# A nanobody against a family 88 glycosyl hydrolase

The target is a family 88 glycosyl hydrolase from Bacilli, and the binder is a nanobody. Every structure and binding outcome here is computed, not measured.

Target: MATTWFQDAKAYIEQKTAHNATTIGPFFPHTTLAGHYQLAEPQWWTAGFWPGILWHHYHATQDQATAALAEQLEEKMQPLLSDPSKLDHDMGFMWTLTSLARYDLTHDSKAKTNALLAATLLLGRFNSAGRYLEAWNSWQGADDTSGIVIIDSLMNISLLYWASEETSDPRFAVAATQHAETILREFVREDGSIHHMVNFNSATGEVLEKIGGQGFAEMSAWSRGCAWAIYGFAIAYHYTQKPEFFWLKPIKQRSILQMQTRK

Starting nanobody: QVQLVESGGGLVRPGGSLRLSCAASGSSISTDYMGWYRQAPGKQRELVARISDGGDTKYADSVKGRFTISRDNAKNAVYLQMNSLKPEDTAVYYCNAINFEGDYSYYWGQGTQVTVSS

The two are predicted to dock like this:
């Protein structure tokens, strides 16, 4: 029987995940040091990845112990929804990977409630003057950061789109779309390179500064910032069908043809 | 925990020069985007100059040709050479560090006063 490389990779991932479930357990890996996972607090932006992996593993295997472990991790994250001063804009994908994934797979009503609460808190970060989701909490720094937006923010908008579909409340999707429009307008240069950060006047919405990604080398066009933009505009296009979010059109025609032939 | 300390401010007559220094401690700034900002009384803080980790520079239009930003990664420091100073340059000048690698970080110094008076 012929085995394909993706079947081999799937088997290795399932085996590795099962092993990691016993060695990592109900904790939040962030990085590694000397072959050992270093752990982080539940509020750290990477906290959603381990339970997210466990939900994918549960989807593939139907192993109830895997689901129980993912649920334990989510219970450690849940108190943060009552203490938003510990959260920034990355709460969007943290709960997308966890409570939303759990709800999609199990239809658990508590998972739905937590995902909607996370979406509601994320909506509360929307600045209507500048039409953006605030990245950081200004009360935590020496200076006002209420105007700071980073390209990574596009990872968080899918939770808002989901919340609009789930509740029939258009406000989540409107905020997500306006944020994506602001990113497209202010972060994407004419040559397709991407700013990492933009600072707005939070009272007026005026752009004060655009930072990072300047002096892009050819290799930098596929940098982390470009990857965030490609992924995030694909999400926005999926939910809105607005042609301006079909981002490949602003890229050189030659690059579009190269992407098509690499499938 | 990066700490930024500005120095070199003071009182100078129009047409004079000052050199601001920003000493960083606690961590290397070699991968940071460094900047100088200023804030005059009653006005918003504005970018004066920025230098990327690769040495690319950007200046506000009001200071182009008069101000030069530079960095010395070995000394963990950033500088602003200010020539042909004008009364309009009077402000508190702040050093800023931004890192885009790993976890994003964003730091400010406490500021140094520059006064240009006729």
């Amino acid at each position: 029987m012929a085995t394909t490389w993706f079947q081999d990779a799937k088997a290795y991932i399932e085996q590795k995940t099962a092993h990691n479930a016993t060695t990592i357990g109900p904790f939040f890996p962030h990085t590694t040091l000397a072959g050992h996972y270093q752990l982080a607090e539940p509020q750290w932006w990477t906290a959603g990845f381990w339970p997210g992996i466990l939900w994918h593993h549960y989807h593939a295997t139907q192993d109830q112990a895997t689901a129980a472990l993912a649920e334990q991790l989510e219970e450690k994250m849940q108190p943060l929804l009552s203490d938003p001063s510990k959260l920034d804009h990355d709460m969007g994908f943290m709960w997308t990977l966890t409570s939303l994934a759990r709800y999609d797979l199990t239809h658990d009503s508590k998972a739905k409630t937590n995902a909607l609460l996370a979406a509601t808190l994320l909506l509360g970060r929307f600045n209507s003057a500048g039409r953006y989701l605030e990245a950081w909490n200004s009360w935590q720094g020496a200076d006002d950061t209420s105007g700071i937006v980073i390209i990574d923010s596009l990872m968080n908008i899918s939770l808002l789109y989901w919340a609009s579909e789930e509740t029939s409340d258009p406000r989540f999707a409107v905020a997500a779309t306006q944020h994506a429009e602001t990113i497209l307008r202010e972060f994407v240069r004419e040559d397709g390179s991407i700013h990492h950060m933009v600072n707005f006047n939070s009272a007026t919405g005026e752009v004060l500064e655009k930072i990072g990604g300047q002096g892009f080398a050819e290799m930098s066009a596929w940098s982390r910032g470009c990857a965030w933009a490609i992924y995030g505009f694909a999400i926005a296009y999926h939910y809105t069908q607005k042609p301006e979010f079909f981002w490949l059109k602003p890229i050189k025609q030659r690059s579009i043809l190269q992407m098509q032939t690499r499938k | 925990q990066v700490q930024l300390v500005e120095s070199g401010g003071g009182l100078v007559r129009p047409g004079g020069s000052l050199r601001l220094s920003c000493a960083a401690s606690g961590s290397s700034i070699s991968t940071d985007y460094m900047g100088w900002y200023r804030q005059a009384p009653g006005k918003q803080r504005e970018l004066v100059a920025r230098i990327s980790d690769g040495g690319d520079t950007k200046y506000a239009d009001s200071v182009k040709g008069r101000f030069t930003i530079s960095r010395d990664n070995a000394k963990n420091a950033v500088y602003l050479q200010m020539n042909s100073l004008k009364p309009e340059d009077t402000a508190v000048y702040y050093c800023n560090a931004i890192n885009f690698e790993g976890d994003y970080s964003y730091y400010w110094g406490q500021g140094t006063q520059v006064t240009v008076s006729s």

Residues are numbered sequentially along each chain, not by an antibody scheme.

The starting design binds largely through CDR3. Its I98 and F100 rest on target M197 and I211, while Y104 and Y106 lie against target W136. Outside that loop, the binder's Y37, L47 and R50 surround target E209.

All changes are in the nanobody. Each mutant is compared with the parent sequence, the best design so far.

## 1. Y104W + Y106R

Y104 touches target W136, I150 and R224 and hydrogen-bonds to D152. Y106 lies against target W136 and T145.

Predicted affinity falls. W104 keeps the hydrogen bond but leaves W136, while R106 trades T145 for I148 and a salt bridge to target D143. The new charge pair may not repay the disturbed aromatic packing.

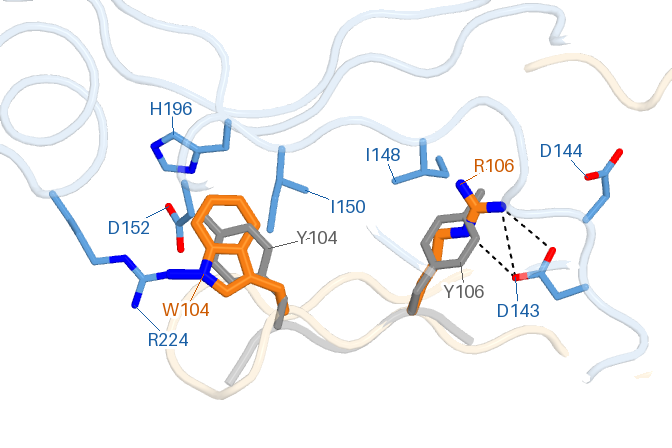
Y104W + Y106R near target D143, I150 and D152, with old side chains gray, new ones orange and target residues blue. These views use one predicted model apiece and draw its polar contacts as dashes; some don't hold up in repeat predictions, and the text doesn't count them.

## 2. D56Y + I98R

D56, in CDR2, only grazes target G215. I98 sits on target M197 and I211.

Predicted affinity falls sharply, and the mutant cannot be placed reliably. A charge on that hydrophobic patch is a likely cause, though Y56 may contribute.

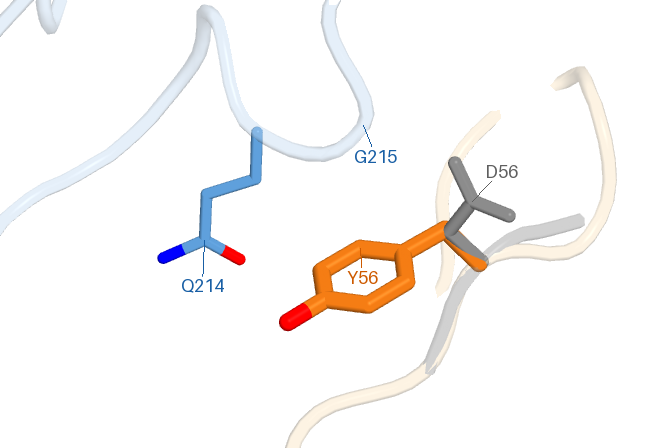
D56Y, overlaid on the parent's pose, near target Q214 and G215.

## 3. I98V + F100L

Both residues cover target M197 and I211, and F100 also touches target H196.

Predicted affinity rises greatly, making this the parent sequence. V98 and L100 keep those contacts. Binder Y37, Q44 and K58 gain hydrogen bonds to target N199, E206 and the K210 backbone, respectively, although the bonds from position 100 to target R224 and from Y104 to target D152 disappear. Smaller hydrophobic side chains may let the whole nanobody settle better.

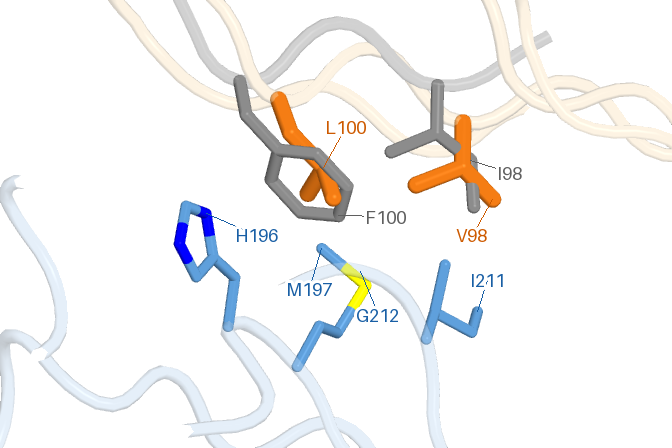
I98V + F100L against target H196, M197 and I211.

## 4. Y106F + Y107R

Y106 now contacts target W136, T145, I148 and M197 and hydrogen-bonds to N199. Y107 brushes target D143.

The result is a rise in predicted affinity, and both changes are kept. F106 preserves the packing without the hydrogen bond. R107 forms a salt bridge with D143, and binder K58 gains one with target E209. Better charge pairing plausibly explains the gain.

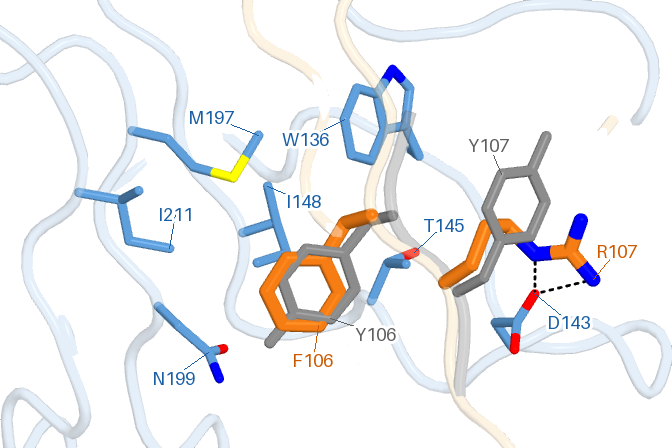
Y106F + Y107R beside target W136, D143 and I148.

## 5. Y33R + R107H

Y33, in CDR1, rests on target I211 and G212. R107 pairs with target D143.

Predicted affinity falls steeply, with no dependable binding pose. Mostly neutral histidine is a poor substitute in a salt bridge, and arginine may suit the nonpolar I211 badly.

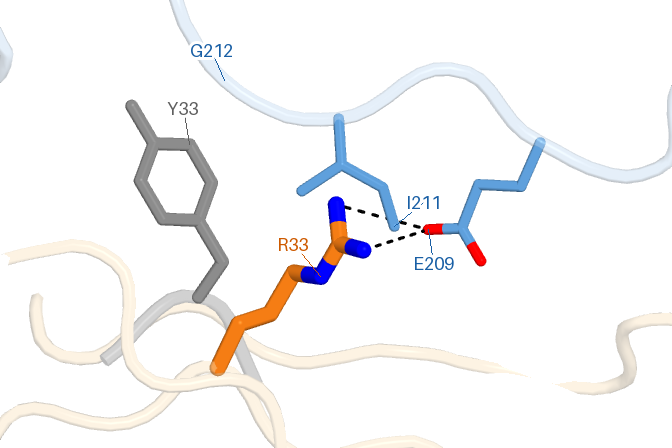
Y33R near target E209, I211 and G212.

## 6. V98S + S105G

V98 contacts target M197 and I211, whereas S105 only skims target W136 and M197.

A large fall in predicted affinity follows, and the pose becomes uncertain. Serine offers little hydrophobic surface, and glycine may loosen CDR3.

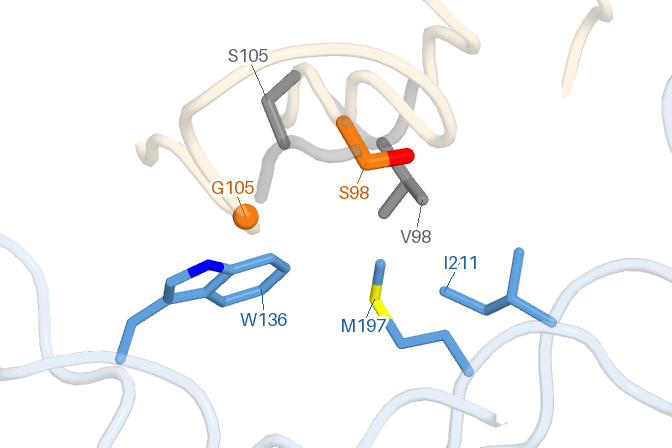
V98S + S105G near target W136, M197 and I211.

## 7. Y33H + V98Y

Y33 and V98 share target I211, with Y33 also touching G212 and V98 touching M197.

Predicted affinity falls a long way, and no trustworthy complex emerges. Tyrosine may be too bulky at 98, and histidine offers a smaller, more polar ring at 33.

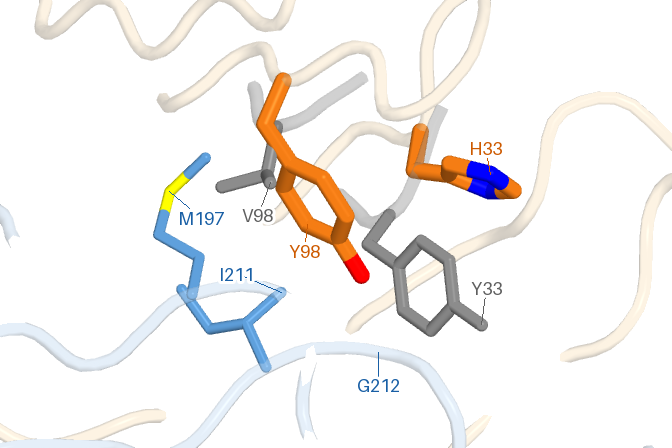
Y33H + V98Y around target M197, I211 and G212.

## 8. Y104M + F106N

Both rings lie against target W136 and M197. Among its other contacts, Y104 hydrogen-bonds to target H196.

Predicted affinity falls heavily, leaving the binding mode unresolved. Removing both rings probably strips away much of the loop's packing.

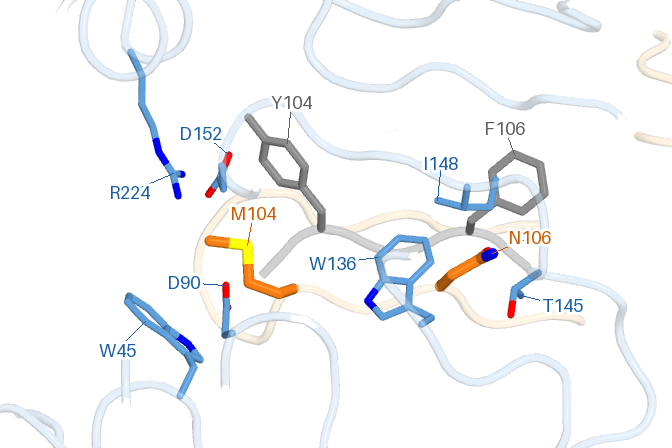
Y104M + F106N near target W136, I148 and D152.

## 9. Y33T + F106S

Y33 covers target I211 and G212, and F106 covers target W136, T145, I148 and M197.

This mutant suffers a large fall in predicted affinity and finds no convincing pose. Small polar residues presumably cannot cover these surfaces as the rings do.

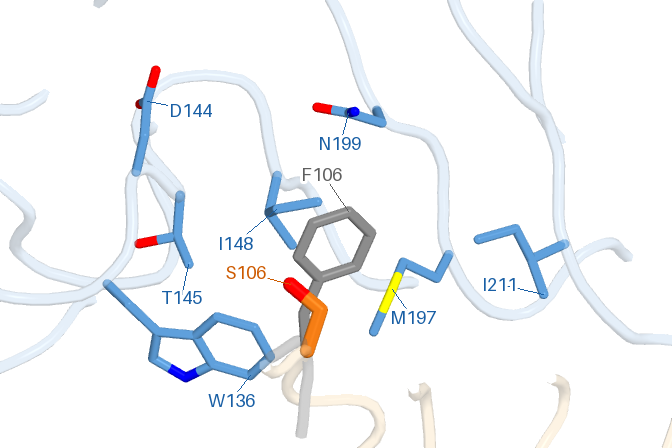
F106S, overlaid on the parent's pose, near target W136, T145 and I148.

## 10. G102R + D103P

G102 makes a backbone hydrogen bond with target R224. D103 touches target W44 and hydrogen-bonds to W45.

Predicted affinity rises, and the mutant becomes the parent sequence. R102 lies against W45 and forms salt bridges with target D90 and D152, while P103 stays on W44. Binder E101 now pairs with R224, and Y104 regains its hydrogen bond to D152. Arginine appears to suit this acidic site, and proline may steady the loop.

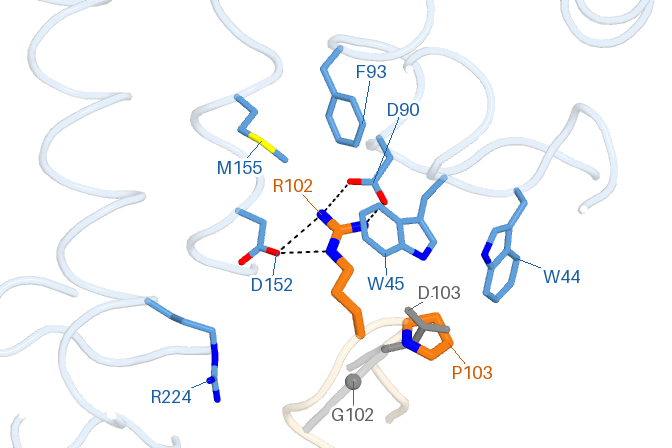
G102R + D103P among target W44, W45, D90 and D152.

## 11. V98Y + E101G

V98 sits on target M197 and I211, and E101 forms a salt bridge with target R224.

Predicted affinity falls drastically, and the nanobody's placement is unclear. Glycine cannot make the salt bridge, and the recurrence of Y98 in a poor mutant suggests crowding.

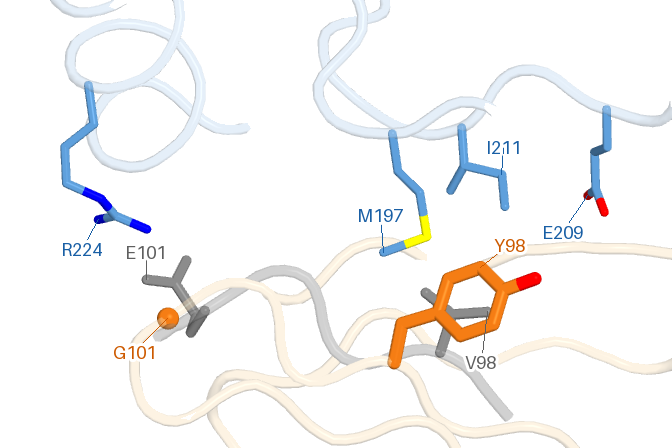
V98Y + E101G near target M197, I211 and R224.

## 12. Y33F + R102L

Y33 touches target I211 and G212. R102 engages target W45, D90 and D152.

Here predicted affinity falls. F33 keeps tyrosine's contacts, but L102 merely grazes target W136, and binder K58 loses its salt bridge to target E209. The missing charge at 102 is the likelier cause.

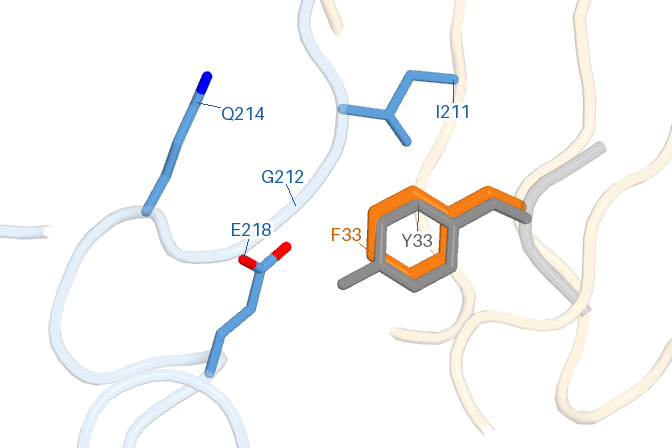
Y33F beside target I211 and G212.

## 13. R102K + P103D

R102 bridges target D90 and D152, while P103 rests on target W44.

Predicted affinity falls below the parent's. Neither new residue holds a lasting contact, and binder E101 loses its salt bridge to target R224. Positive charge alone seems insufficient: arginine's broad guanidinium group, proline's rigidity or both may be needed.

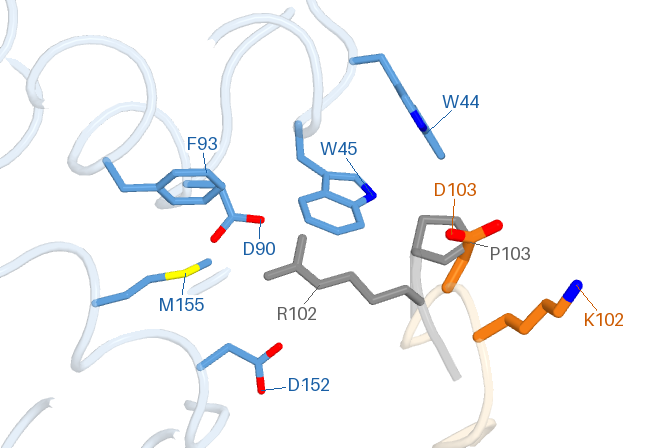
R102K + P103D near target W44, D90 and D152.

## 14. Y104M + S105Y

Y104 lies against target W136 and I150 and hydrogen-bonds to D152 and H196. S105 is peripheral, near target W136 and M197.

The outcome is a fall in predicted affinity. M104 retains W136 and I150 but loses the hydrogen bonds, and Y105 adds little contact. Hydrophobic packing alone appears inadequate at 104.

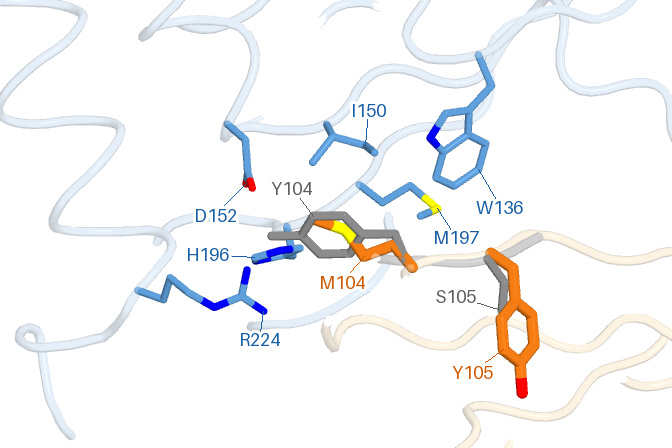
Y104M + S105Y near target W136, D152 and H196.

## 15. V98I + F106Y

These changes restore starting residues. V98 contacts target M197 and I211, and F106 contacts target W136, T145 and I148.

Predicted affinity falls sharply. I98 keeps valine's partners, while Y106 leaves T145 and hydrogen-bonds to target N199. Binder Y37 loses its own bond to N199, and Y33 shifts from target I211 to E218. Small additions may displace the binder, but these contacts do not fully explain so large a loss.

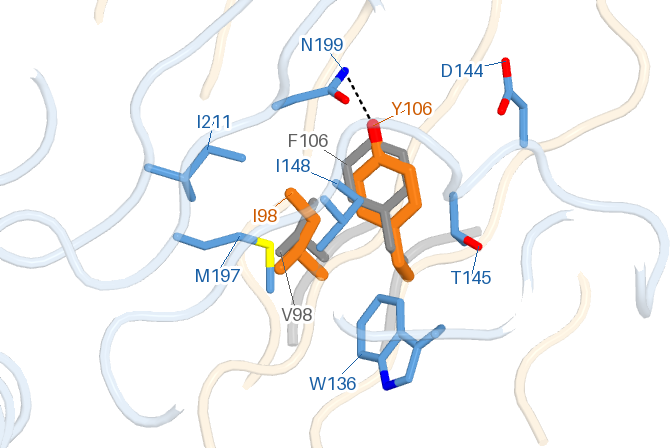
V98I + F106Y near target M197, N199 and I211.

## 16. L100Y + Y104K

L100 spans target H196, M197 and I211. Y104 hydrogen-bonds to target D152 and H196.

There is a steep fall in predicted affinity. Y100 touches only H196, and K104 forms a salt bridge with D152 but loses H196. That bridge apparently cannot offset the lost hydrophobic packing and tyrosine's hydrogen bonds.

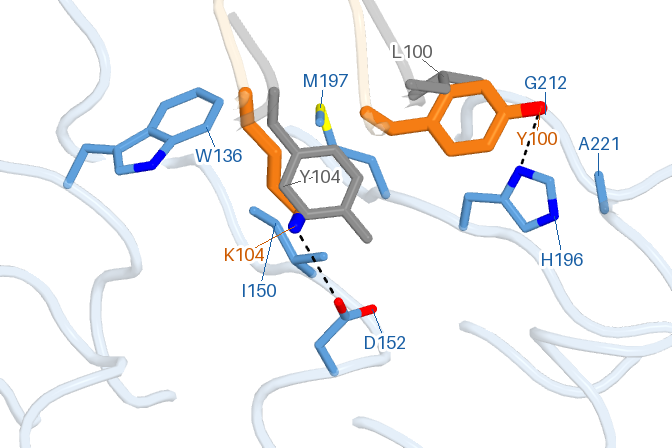
L100Y + Y104K near target D152, H196 and M197.

## 17. Y104I + S105M

Y104 contacts target W136, I150, D152 and H196, while S105 just reaches target W136 and M197.

Predicted affinity falls. I104 keeps only W136 and I150, M105 remains peripheral, and binder K58 lets go of target E209. As with methionine at 104, the missing hydrogen bonds are a likely reason.

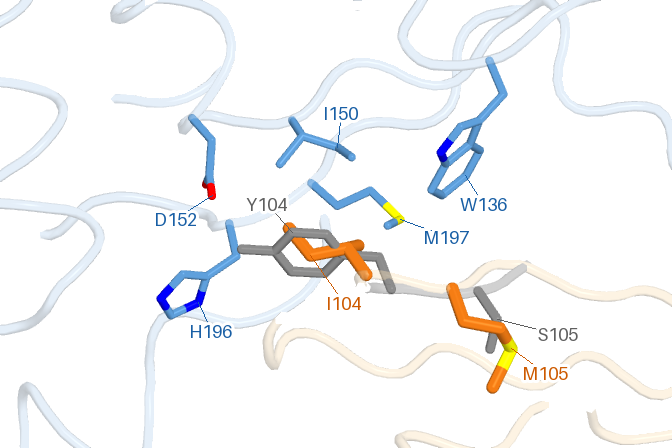
Y104I + S105M near target I150, D152 and H196.

## What this target wants

The best design is mutant 10, which carries I98V + F100L + G102R + D103P + Y106F + Y107R. Its modelled interface is confident, and its predicted affinity is far above that of the start.

Final nanobody: QVQLVESGGGLVRPGGSLRLSCAASGSSISTDYMGWYRQAPGKQRELVARISDGGDTKYADSVKGRFTISRDNAKNAVYLQMNSLKPEDTAVYYCNAVNLERPYSFRWGQGTQVTVSS

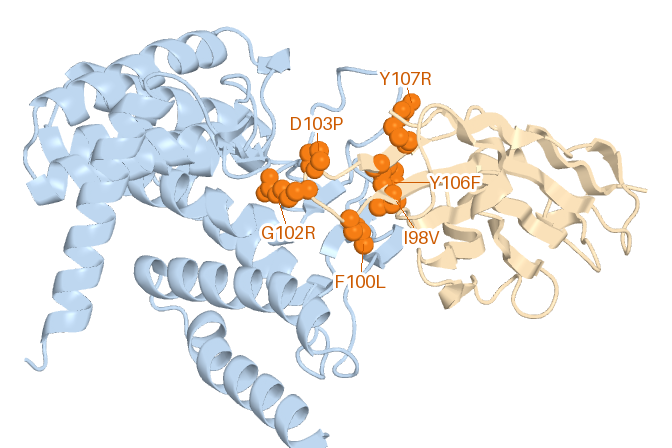
The final complex, with the target pale blue, the binder pale orange and changed side chains as orange spheres.

Changes always come in pairs here, so preferences at single positions are inferences.

The predictions favor compact hydrophobic residues, V98 and L100, on target M197 and I211, with Y33 alongside. They favor F106 against target W136 and I148, and Y104 for a ring that packs while its hydroxyl reaches target D152 and H196.

They also favor matched charges: R102 for target D90 and D152, R107 for target D143, and E101 for target R224. P103 suits target W44, and the binder's Y37, R50 and K58 hold target E209.

The predictions argue against bulky, charged or polar residues at 98, tyrosine at 100, small polar residues at 106, and replacing Y104 or R102. Larger side chains at 105 add little contact.